# Designing a minibinder against an SMI1/KNR4 family protein

The target is an SMI1/KNR4 family protein from Polyangia, and the sequence shown may be one domain of it. The binder is a 66-residue minibinder: a short opening loop followed by three helices.

Target sequence: MAKNRIYAACEAMDDDFNFFRGGPPGAAAIAALEAELGRPLPPGHRELVAAAGCVAVVANDKVWPAPQAYEIRPRWQMIRGLELFGVAPSGHPLELAGKRAELVELTEDEDLIPLGKVIGVNRWLCADVDGDVQWWEQDEGAFVDGVVEAVEEFLDQLAKDKQKIKKEGVQRS

Starting binder sequence: NFIDLDWLFNRYGLKYAEYREAGDEEGMEKVLEVLREFASPEEVEYFLENVPELAERKRAYYAAFQ

Predicted starting complex, target first:
Amino acid sequence: MAKNRIYAACEAMDDDFNFFRGGPPGAAAIAALEAELGRPLPPGHRELVAAAGCVAVVANDKVWPAPQAYEIRPRWQMIRGLELFGVAPSGHPLELAGKRAELVELTEDEDLIPLGKVIGVNRWLCADVDGDVQWWEQDEGAFVDGVVEAVEEFLDQLAKDKQKIKKEGVQRS
Amino acid sequence: NFIDLDWLFNRYGLKYAEYREAGDEEGMEKVLEVLREFASPEEVEYFLENVPELAERKRAYYAAFQ
């Protein structure tokens, strides 16, 4: 059986990134979460939760230049990583159930399931009642093909952006 | 708002606290220069009043993975 693609994409990020993992939950804990949500986690995401509980990929400070008064930093440099929510102890920052109220406040939509969030900006990966996956940012959603595709594309672009920063230093956008 | 100001304050709360403990005034001022790009003077004042709490939120975040 192939490795979980999301886990593999996170693990493949180089040493410019820290890969934080929860722990794999038992099947009962996943079932309890899905029962609380009233529907299953999307494909790909459920498998990530089964493998790791929850994860975060975070750019480390070595790839970020020290703040200086006269340097212009592109807004996308505040994009530092990705959190993927799931099963975790109560109060854990990546516990999916604990994120619902925050997402409802942001979106005014009680039926969105928070799957993840971009670190540094208010951009969330969500699933709607039909199981369709979207990036949600600035009062709009943008549908994607699925969780695996969204995460792979995001991490690929994040790695490219950080490599550009390392090669060229801090640049104007 | 596009920038996650809560995240920004937690991150730089920790850095500011570390600079303050080291006596690094230049580092502390560089933190404030970054914050002023995204936060109002009133929000920066809130930051300065709450550095220990903000730093602790950031430490707790990482501790959750241990």

The site combines strands and loops with a short helical stretch. Greasy and aromatic target residues (F20, W64, P67, M78, P93, L94, V121) lie among charged ones: basic R73, R75, R80 and K117, and acidic D61, E83 and E137. The binder's opening loop runs along the target's K117 to N122, helix 1 crosses M78, R80 and D61, helix 2 meets P67 and R73, and helix 3 covers F20, E83, H92 and P93.

Nothing here was measured in a laboratory: the structures are computed, and each effect is judged by how a structure prediction model scores the interface. Each variant is compared with the current lead, the best design so far, which at first is the starting binder.

1. What happens when the opening loop loses both a greasy residue and a charge? The variant carries I3Q+D4Q+F38N+Y61M. In the loop, I3 packs against the target's M78 and D4 forms a salt bridge with K117. On helix 2, F38 only grazes M78; on helix 3, Y61 hydrogen-bonds to E83. Predicted affinity falls sharply, and the lead stays as it is. The model settles on no reliable placement, so the new contacts are unknown. One likely factor is that glutamine has no charge to pair with K117, but four mutations share the result.

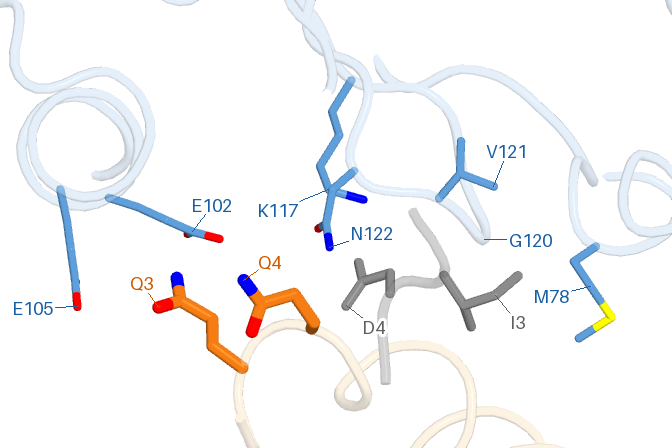
I3Q and D4Q near the target's M78, K117 and N122, with the old side chains gray, the new ones orange and the target blue; the variant is laid onto the earlier design's pose. Dashes in these pictures mark polar contacts in a single prediction; the text goes by what most predictions agree on, which may be fewer bonds.

2. Can helix 1 trade a charge for a large aromatic ring? Here R11W comes with I3S. R11 makes a salt bridge with the target's D61 while sitting near the like-charged R80, and I3 again covers M78. The pair is expected to reduce affinity greatly, so neither mutation is kept. Again no dependable pose emerges. Serine is small and polar, which probably suits M78 poorly, though the effect of the tryptophan can't be separated from it.

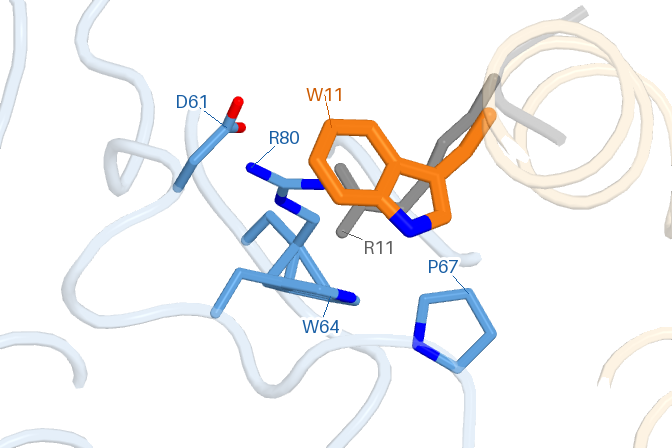
R11W on helix 1, with the target's D61, W64, P67 and R80.

3. What if acids replace a tryptophan and a lysine? The variant is W7D+K58E. On helix 1, W7 packs against the target's M78, R80, I119 and G120; on helix 3, K58 has no steady contact. Predicted affinity rises, and both mutations carry forward into a new lead. D7 now forms a salt bridge with K117 and its side chain hydrogen-bonds to the backbone of G120, while E58 pairs with R80. Nearby, L8 gains contact with G120 and Y12 with W64. The likely reason is opposite charge meeting the target's basic residues, though the two mutations aren't separated.

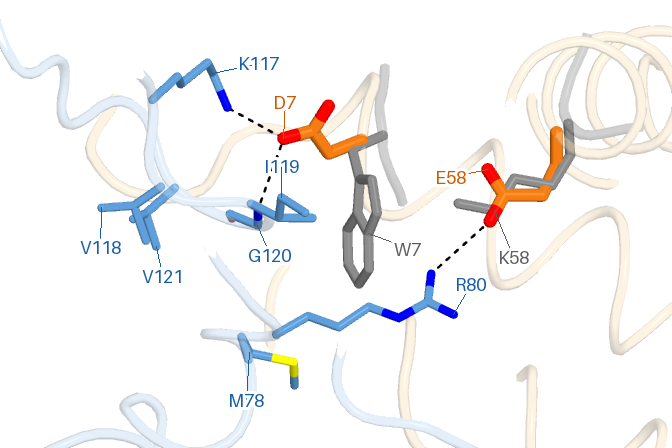
W7D and K58E, with the target's R80, K117 and G120.

4. Is a bigger aromatic better on helix 3? Y61W arrives with A64E, Y12A and E37A. Y61 hydrogen-bonds to the target's E83 and packs on P93, A64 touches H92 and P93, Y12 packs on W64 and P65, and E37 lies against R73. Predicted affinity drops a long way, and the lead is unchanged. W61 keeps its hydrogen bond to E83 and even reaches F20, A56 and V58. But A12 and A37 touch nothing steadily, and D7 loses its salt bridge with K117. Alanine's small side chain probably leaves the surface near W64 and R73 uncovered, so a wider reach at position 61 doesn't make up for the rest.

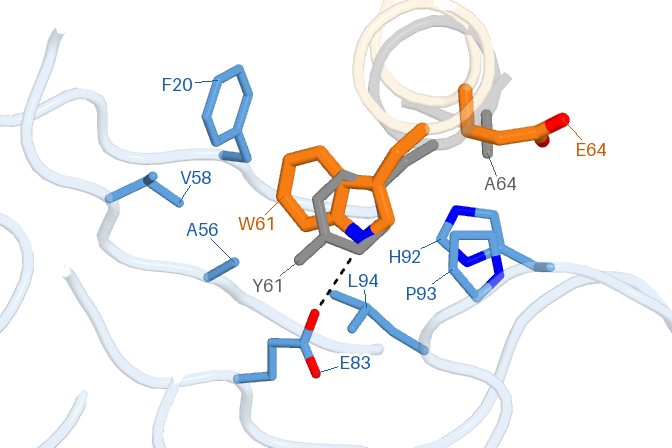
Y61W and A64E on helix 3, with the target's F20, E83, H92 and P93.

5. How much do two greasy side chains matter around the target's M78? The variant is I3E+L8Q. I3 packs on M78 from the loop, and L8 reaches W64, M78 and G120 from helix 1. The mutations are expected to reduce affinity severely, and the lead stands. The model finds no trustworthy pose. A charge at position 3 and a polar group at position 8 are probably poor partners for such a greasy patch, but the two can't be told apart.

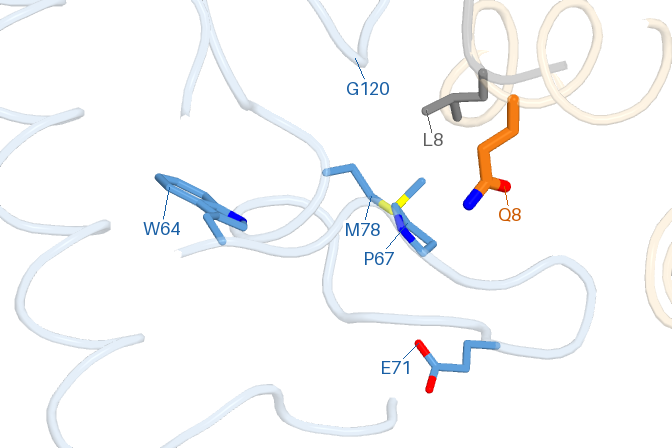
L8Q on helix 1, with the target's W64, M78 and G120.

6. Can histidine stand in for the loop's phenylalanine? This variant is F2H+K30R. F2 packs on the target's V121 and E137, and its backbone hydrogen-bonds with that of N122; K30, on helix 2, touches nothing steadily. Predicted affinity stays about level, so the lead is kept. H2 keeps the backbone bond and gives up the packing on V121 and E137, but it hydrogen-bonds to Q138. That polar contact may offset the lost greasy one. R30 still finds no steady partner.

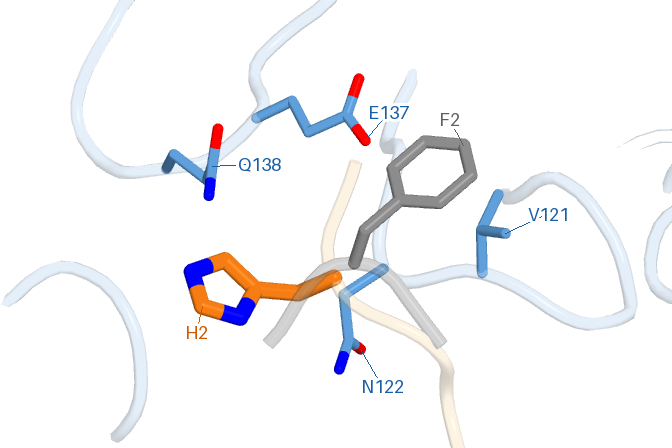
F2H in the opening loop, with the target's V121, N122, E137 and Q138.

7. And what of tyrosine at the same loop position? F2Y comes with L8M, A17H and F38E. F2 and L8 hold the contacts already described, F38 packs on the target's M78 from helix 2, and A17 has no steady contact. Predicted affinity falls steeply, and none of the four is adopted. There is no reliable pose to read. A negative charge at position 38 probably fits badly against M78; how much the other three contribute is unknown.

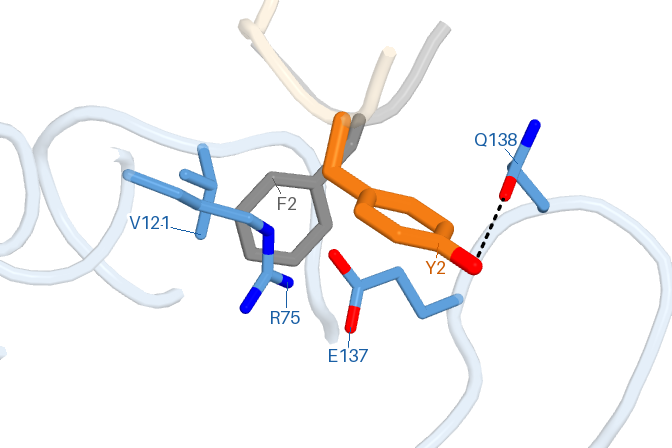
F2Y in the opening loop, with the target's R75, V121, E137 and Q138.

8. Would a large ring at position 8 cover more of the target? The variant is L8Y+I3G+Y19F+A64S. L8 packs on the target's W64, M78 and G120, I3 on M78, and A64 on H92 and P93, while Y19 makes no steady contact. The set is expected to reduce affinity by a wide margin, and the lead remains. Once more the placement is unresolved. Glycine has no side chain to set against M78, which may be part of the cause.

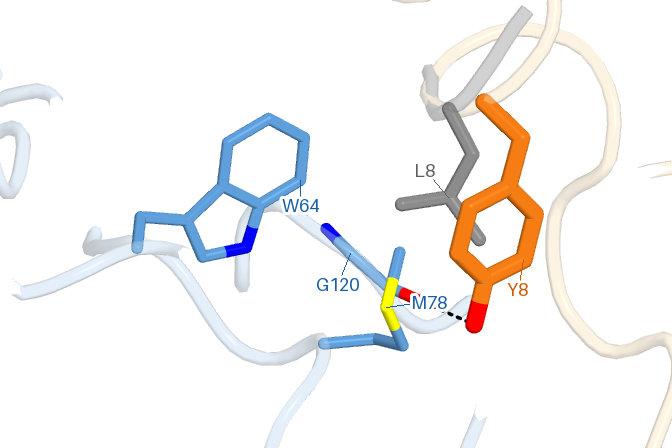
L8Y on helix 1, with the target's W64, M78 and G120.

9. Does an acid one carbon longer still do D4's job? D4E is paired with Y62M. D4 forms a salt bridge with the target's K117, bonds backbone to backbone with G120, and packs on V121 and N122; Y62 packs on F20 from helix 3. Predicted affinity falls heavily, so D4 and Y62 both stay. No confident arrangement is found. Glutamate keeps the negative charge and methionine stays greasy, so neither charge nor polarity accounts for the drop, and the contacts leave it unexplained.

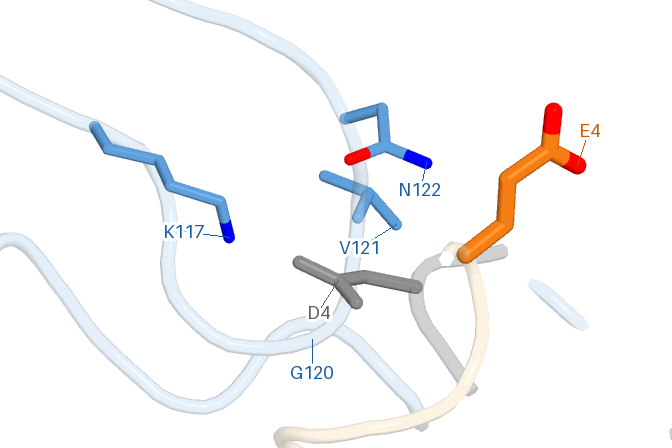
D4E in the opening loop, with the target's K117, G120 and N122; the variant is laid onto the earlier design's pose.

10. How far can the face of helix 3 be rewritten? The variant is F2Y+Y61I+Y62E+A64R. Y61 bonds to the target's E83, Y62 packs on F20, A64 lies on H92 and P93, and F2 holds its loop contacts. Predicted affinity plunges, and the lead is untouched. The new contacts can't be read, as the model commits to no pose. Isoleucine can't hydrogen-bond to E83 through its side chain, a plausible part of the loss, but four mutations are tangled together.

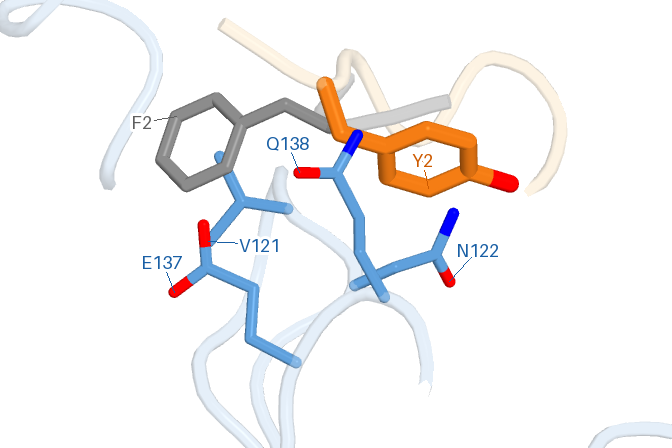
F2Y in the opening loop, with the target's V121, N122, E137 and Q138; the variant is laid onto the earlier design's pose.

11. What if position 11 becomes a tyrosine and the end of helix 3 shrinks? The variant is R11Y+F65L. R11 now packs on the target's W64 and R80, with its charge still close to R80's. F65 spreads over F20, R21, H92 and L94. Together the mutations are expected to enhance affinity, and both join the lead. Y11 keeps the packing on W64 and R80, and L65 touches only F20 and L94. The backbone of A64 gains a hydrogen bond to H92, though A64 no longer packs there, and L8 loses G120. Removing a like charge beside R80 is a likely benefit; whether L65 helps is not isolated.

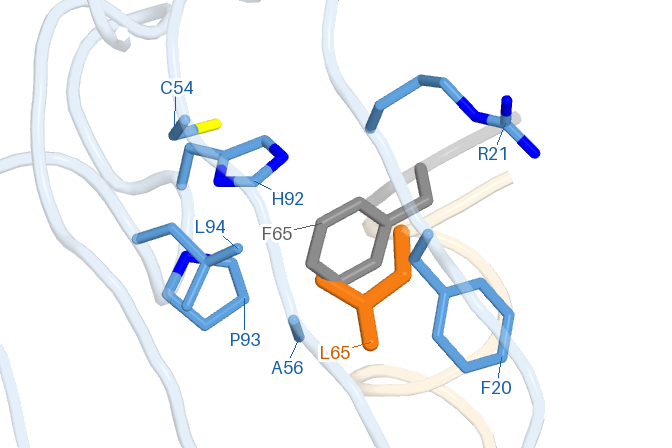
F65L near the end of helix 3, with the target's F20, R21, H92 and L94.

12. If tyrosine sits at position 11, why not tryptophan? Y11W is joined by E33L. Y11 packs on the target's W64 and R80, while E33, on helix 2, only brushes P67. Predicted affinity falls far, and Y11 and E33 remain. The binder takes up a different pose, in which W11 packs on P89, G91, H92 and P93 and its side chain hydrogen-bonds to the backbone of G91. The larger ring may not fit the old spot, though E33L could also play a part.

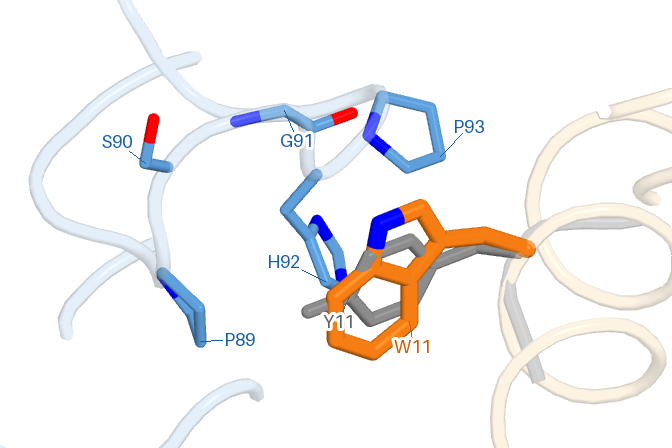
Y11W, with the target's P89, G91, H92 and P93; the old binder is laid onto the variant's pose.

13. Can a positive charge move from one helix to another? The variant is N10A+K15H+K30A+Y62R. K15, on helix 1, has a salt bridge with the target's D61. Y62, on helix 3, packs on F20 and hydrogen-bonds to R80. N10 and K30 have no steady contact. Predicted affinity rises, and all four mutations enter the lead. R62 takes over the salt bridge with D61, despite lying near the like-charged R80, while H15 barely reaches D61. A30 now packs on P67, as do Y12 and V31, and L8 regains W64. Pairing opposite charges at D61 and placing a small greasy residue by P67 both look favorable, but the gain belongs to the set.

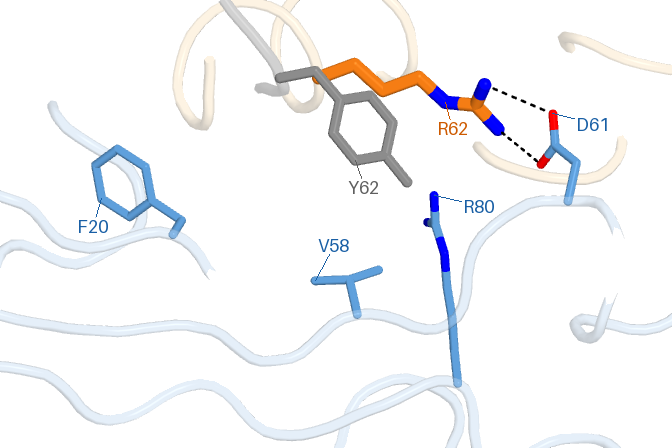
Y62R on helix 3, with the target's F20, D61 and R80.

14. Could position 8 carry a charge instead? L8R is tried with A30S. L8 packs on the target's W64 and M78, and A30 on P67. The pair is expected to reduce affinity strongly, so L8 and A30 stay. The pose shifts: R8 packs on G120 and V121 but sits near the like-charged R75, and S30 moves to A69. Y19's side chain gains a hydrogen bond to the backbone of P67. Meanwhile the loop loses F2's backbone bond to N122, I3's packing on M78 and D4's salt bridge with K117. An arginine this close to R75 is probably unwelcome.

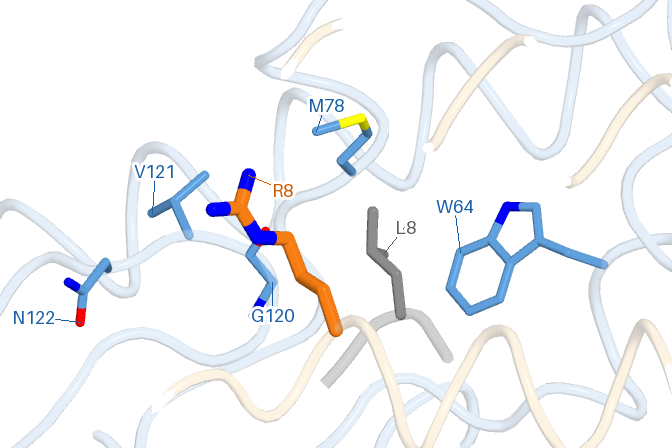
L8R on helix 1, with the target's W64, M78, G120 and V121.

15. Does the start of helix 2 have room for larger side chains? The variant is E26H+G27Y, and both original residues only skim the target's Q68. Predicted affinity falls a great deal, and the lead holds. No firm pose results. Tyrosine is far bulkier than glycine and may crowd this edge, but the slight contacts beforehand don't explain so large a drop.

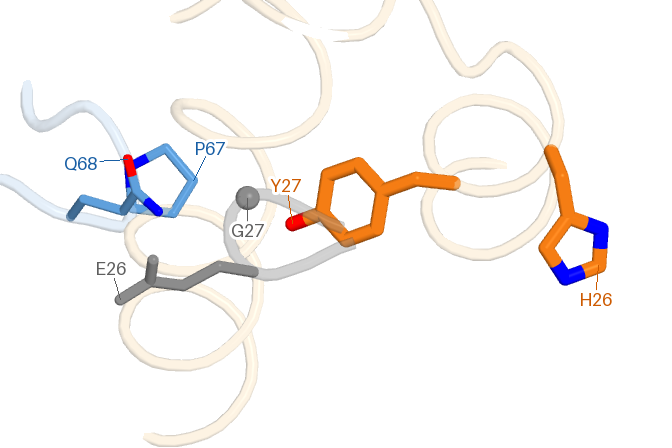
E26H and G27Y on helix 2, with the target's P67 and Q68; the variant is laid onto the earlier design's pose.

16. What if the phenylalanine returns to position 65 and a lysine to position 30? The variant is A30K+L65F. A30 packs on the target's P67, and L65 on F20. Predicted affinity falls, plainly though less drastically than in many variants, and neither mutation is kept. F65 gains ground, touching F20, A56, H92 and L94, yet K30 has no steady contact. Losing the greasy contact at P67 may outweigh the larger ring's reach.

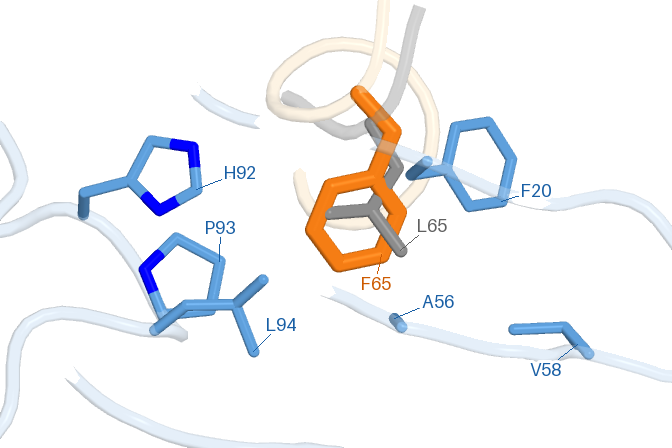
L65F near the end of helix 3, with the target's F20, A56, H92 and L94.

17. How greasy must helix 3's end be, and can F38 shrink? The variant is F38L+L65D. F38 packs on the target's M78, and L65 on F20. Predicted affinity drops sharply, and the lead is kept. The binder adopts a different pose, with L38 against E83 and D65 touching nothing steadily. A charged aspartate is probably a poor match for F20, though F38L may contribute too.

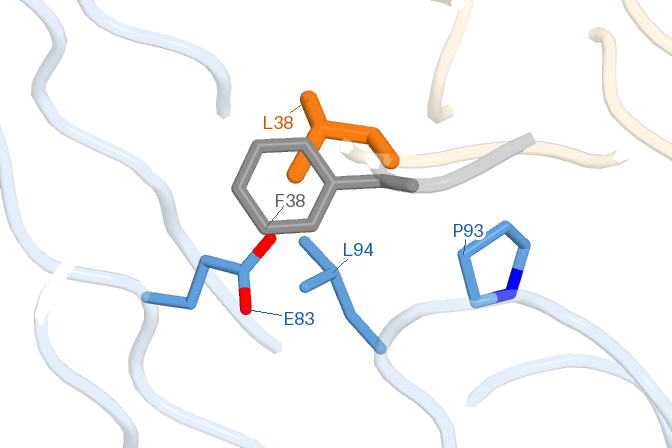
F38L on helix 2, with the target's E83, P93 and L94; the old binder is laid onto the variant's pose.

The overall best is the variant from paragraph 13. It carries W7D, N10A, R11Y, K15H, K30A, K58E, Y62R and F65L, and its predicted affinity is far above the starting binder's.

Final binder sequence: NFIDLDDLFAYYGLHYAEYREAGDEEGMEAVLEVLREFASPEEVEYFLENVPELAERERAYRAALQ

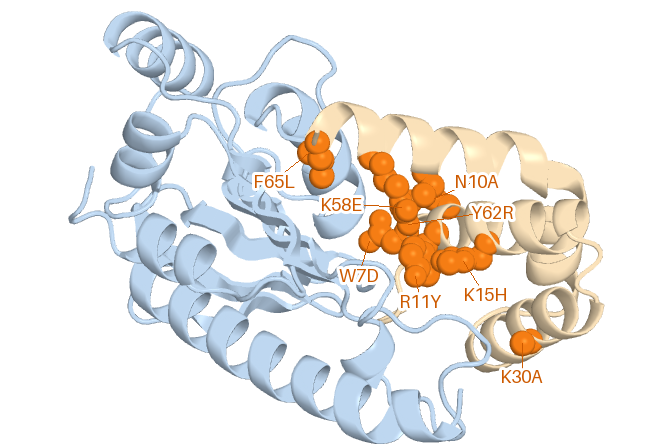
The whole final complex, with the target pale blue, the binder pale orange and the side chains that differ from the start shown as orange spheres.

What does this target want from a binder? The predictions favor a greasy core around the target's M78 and W64, supplied by I3, L8 and F38. Every polar, charged or resized replacement tried at these positions came with a large predicted loss, though always alongside other mutations. F2 should probably stay aromatic: histidine held level, while tyrosine appeared only in variants that fell.

Charge should be matched to its partner. Acids at positions 4 and 7 face K117, an acid at 58 faces R80, and arginine at 62 faces D61. At position 4 even glutamate accompanied a large loss, so aspartate is the safer choice. At position 11, tyrosine beside W64 and R80 looks better than arginine or tryptophan.

Along helix 3, Y61 is worth keeping for its hydrogen bond to E83, and A64 is best left small, since every replacement at either position came with a sharp fall. Leucine at 65 suits F20 better than aspartate, and seemingly better than phenylalanine. On helix 2, a small greasy alanine at 30 fits P67, while bulk at 26 and 27 is best avoided.

More contact is not always better: wider-reaching aromatics at 61 and 65 both appeared in variants with lower predicted affinity. Because nearly every lesson comes from combined mutations, single changes would be the clearest next test.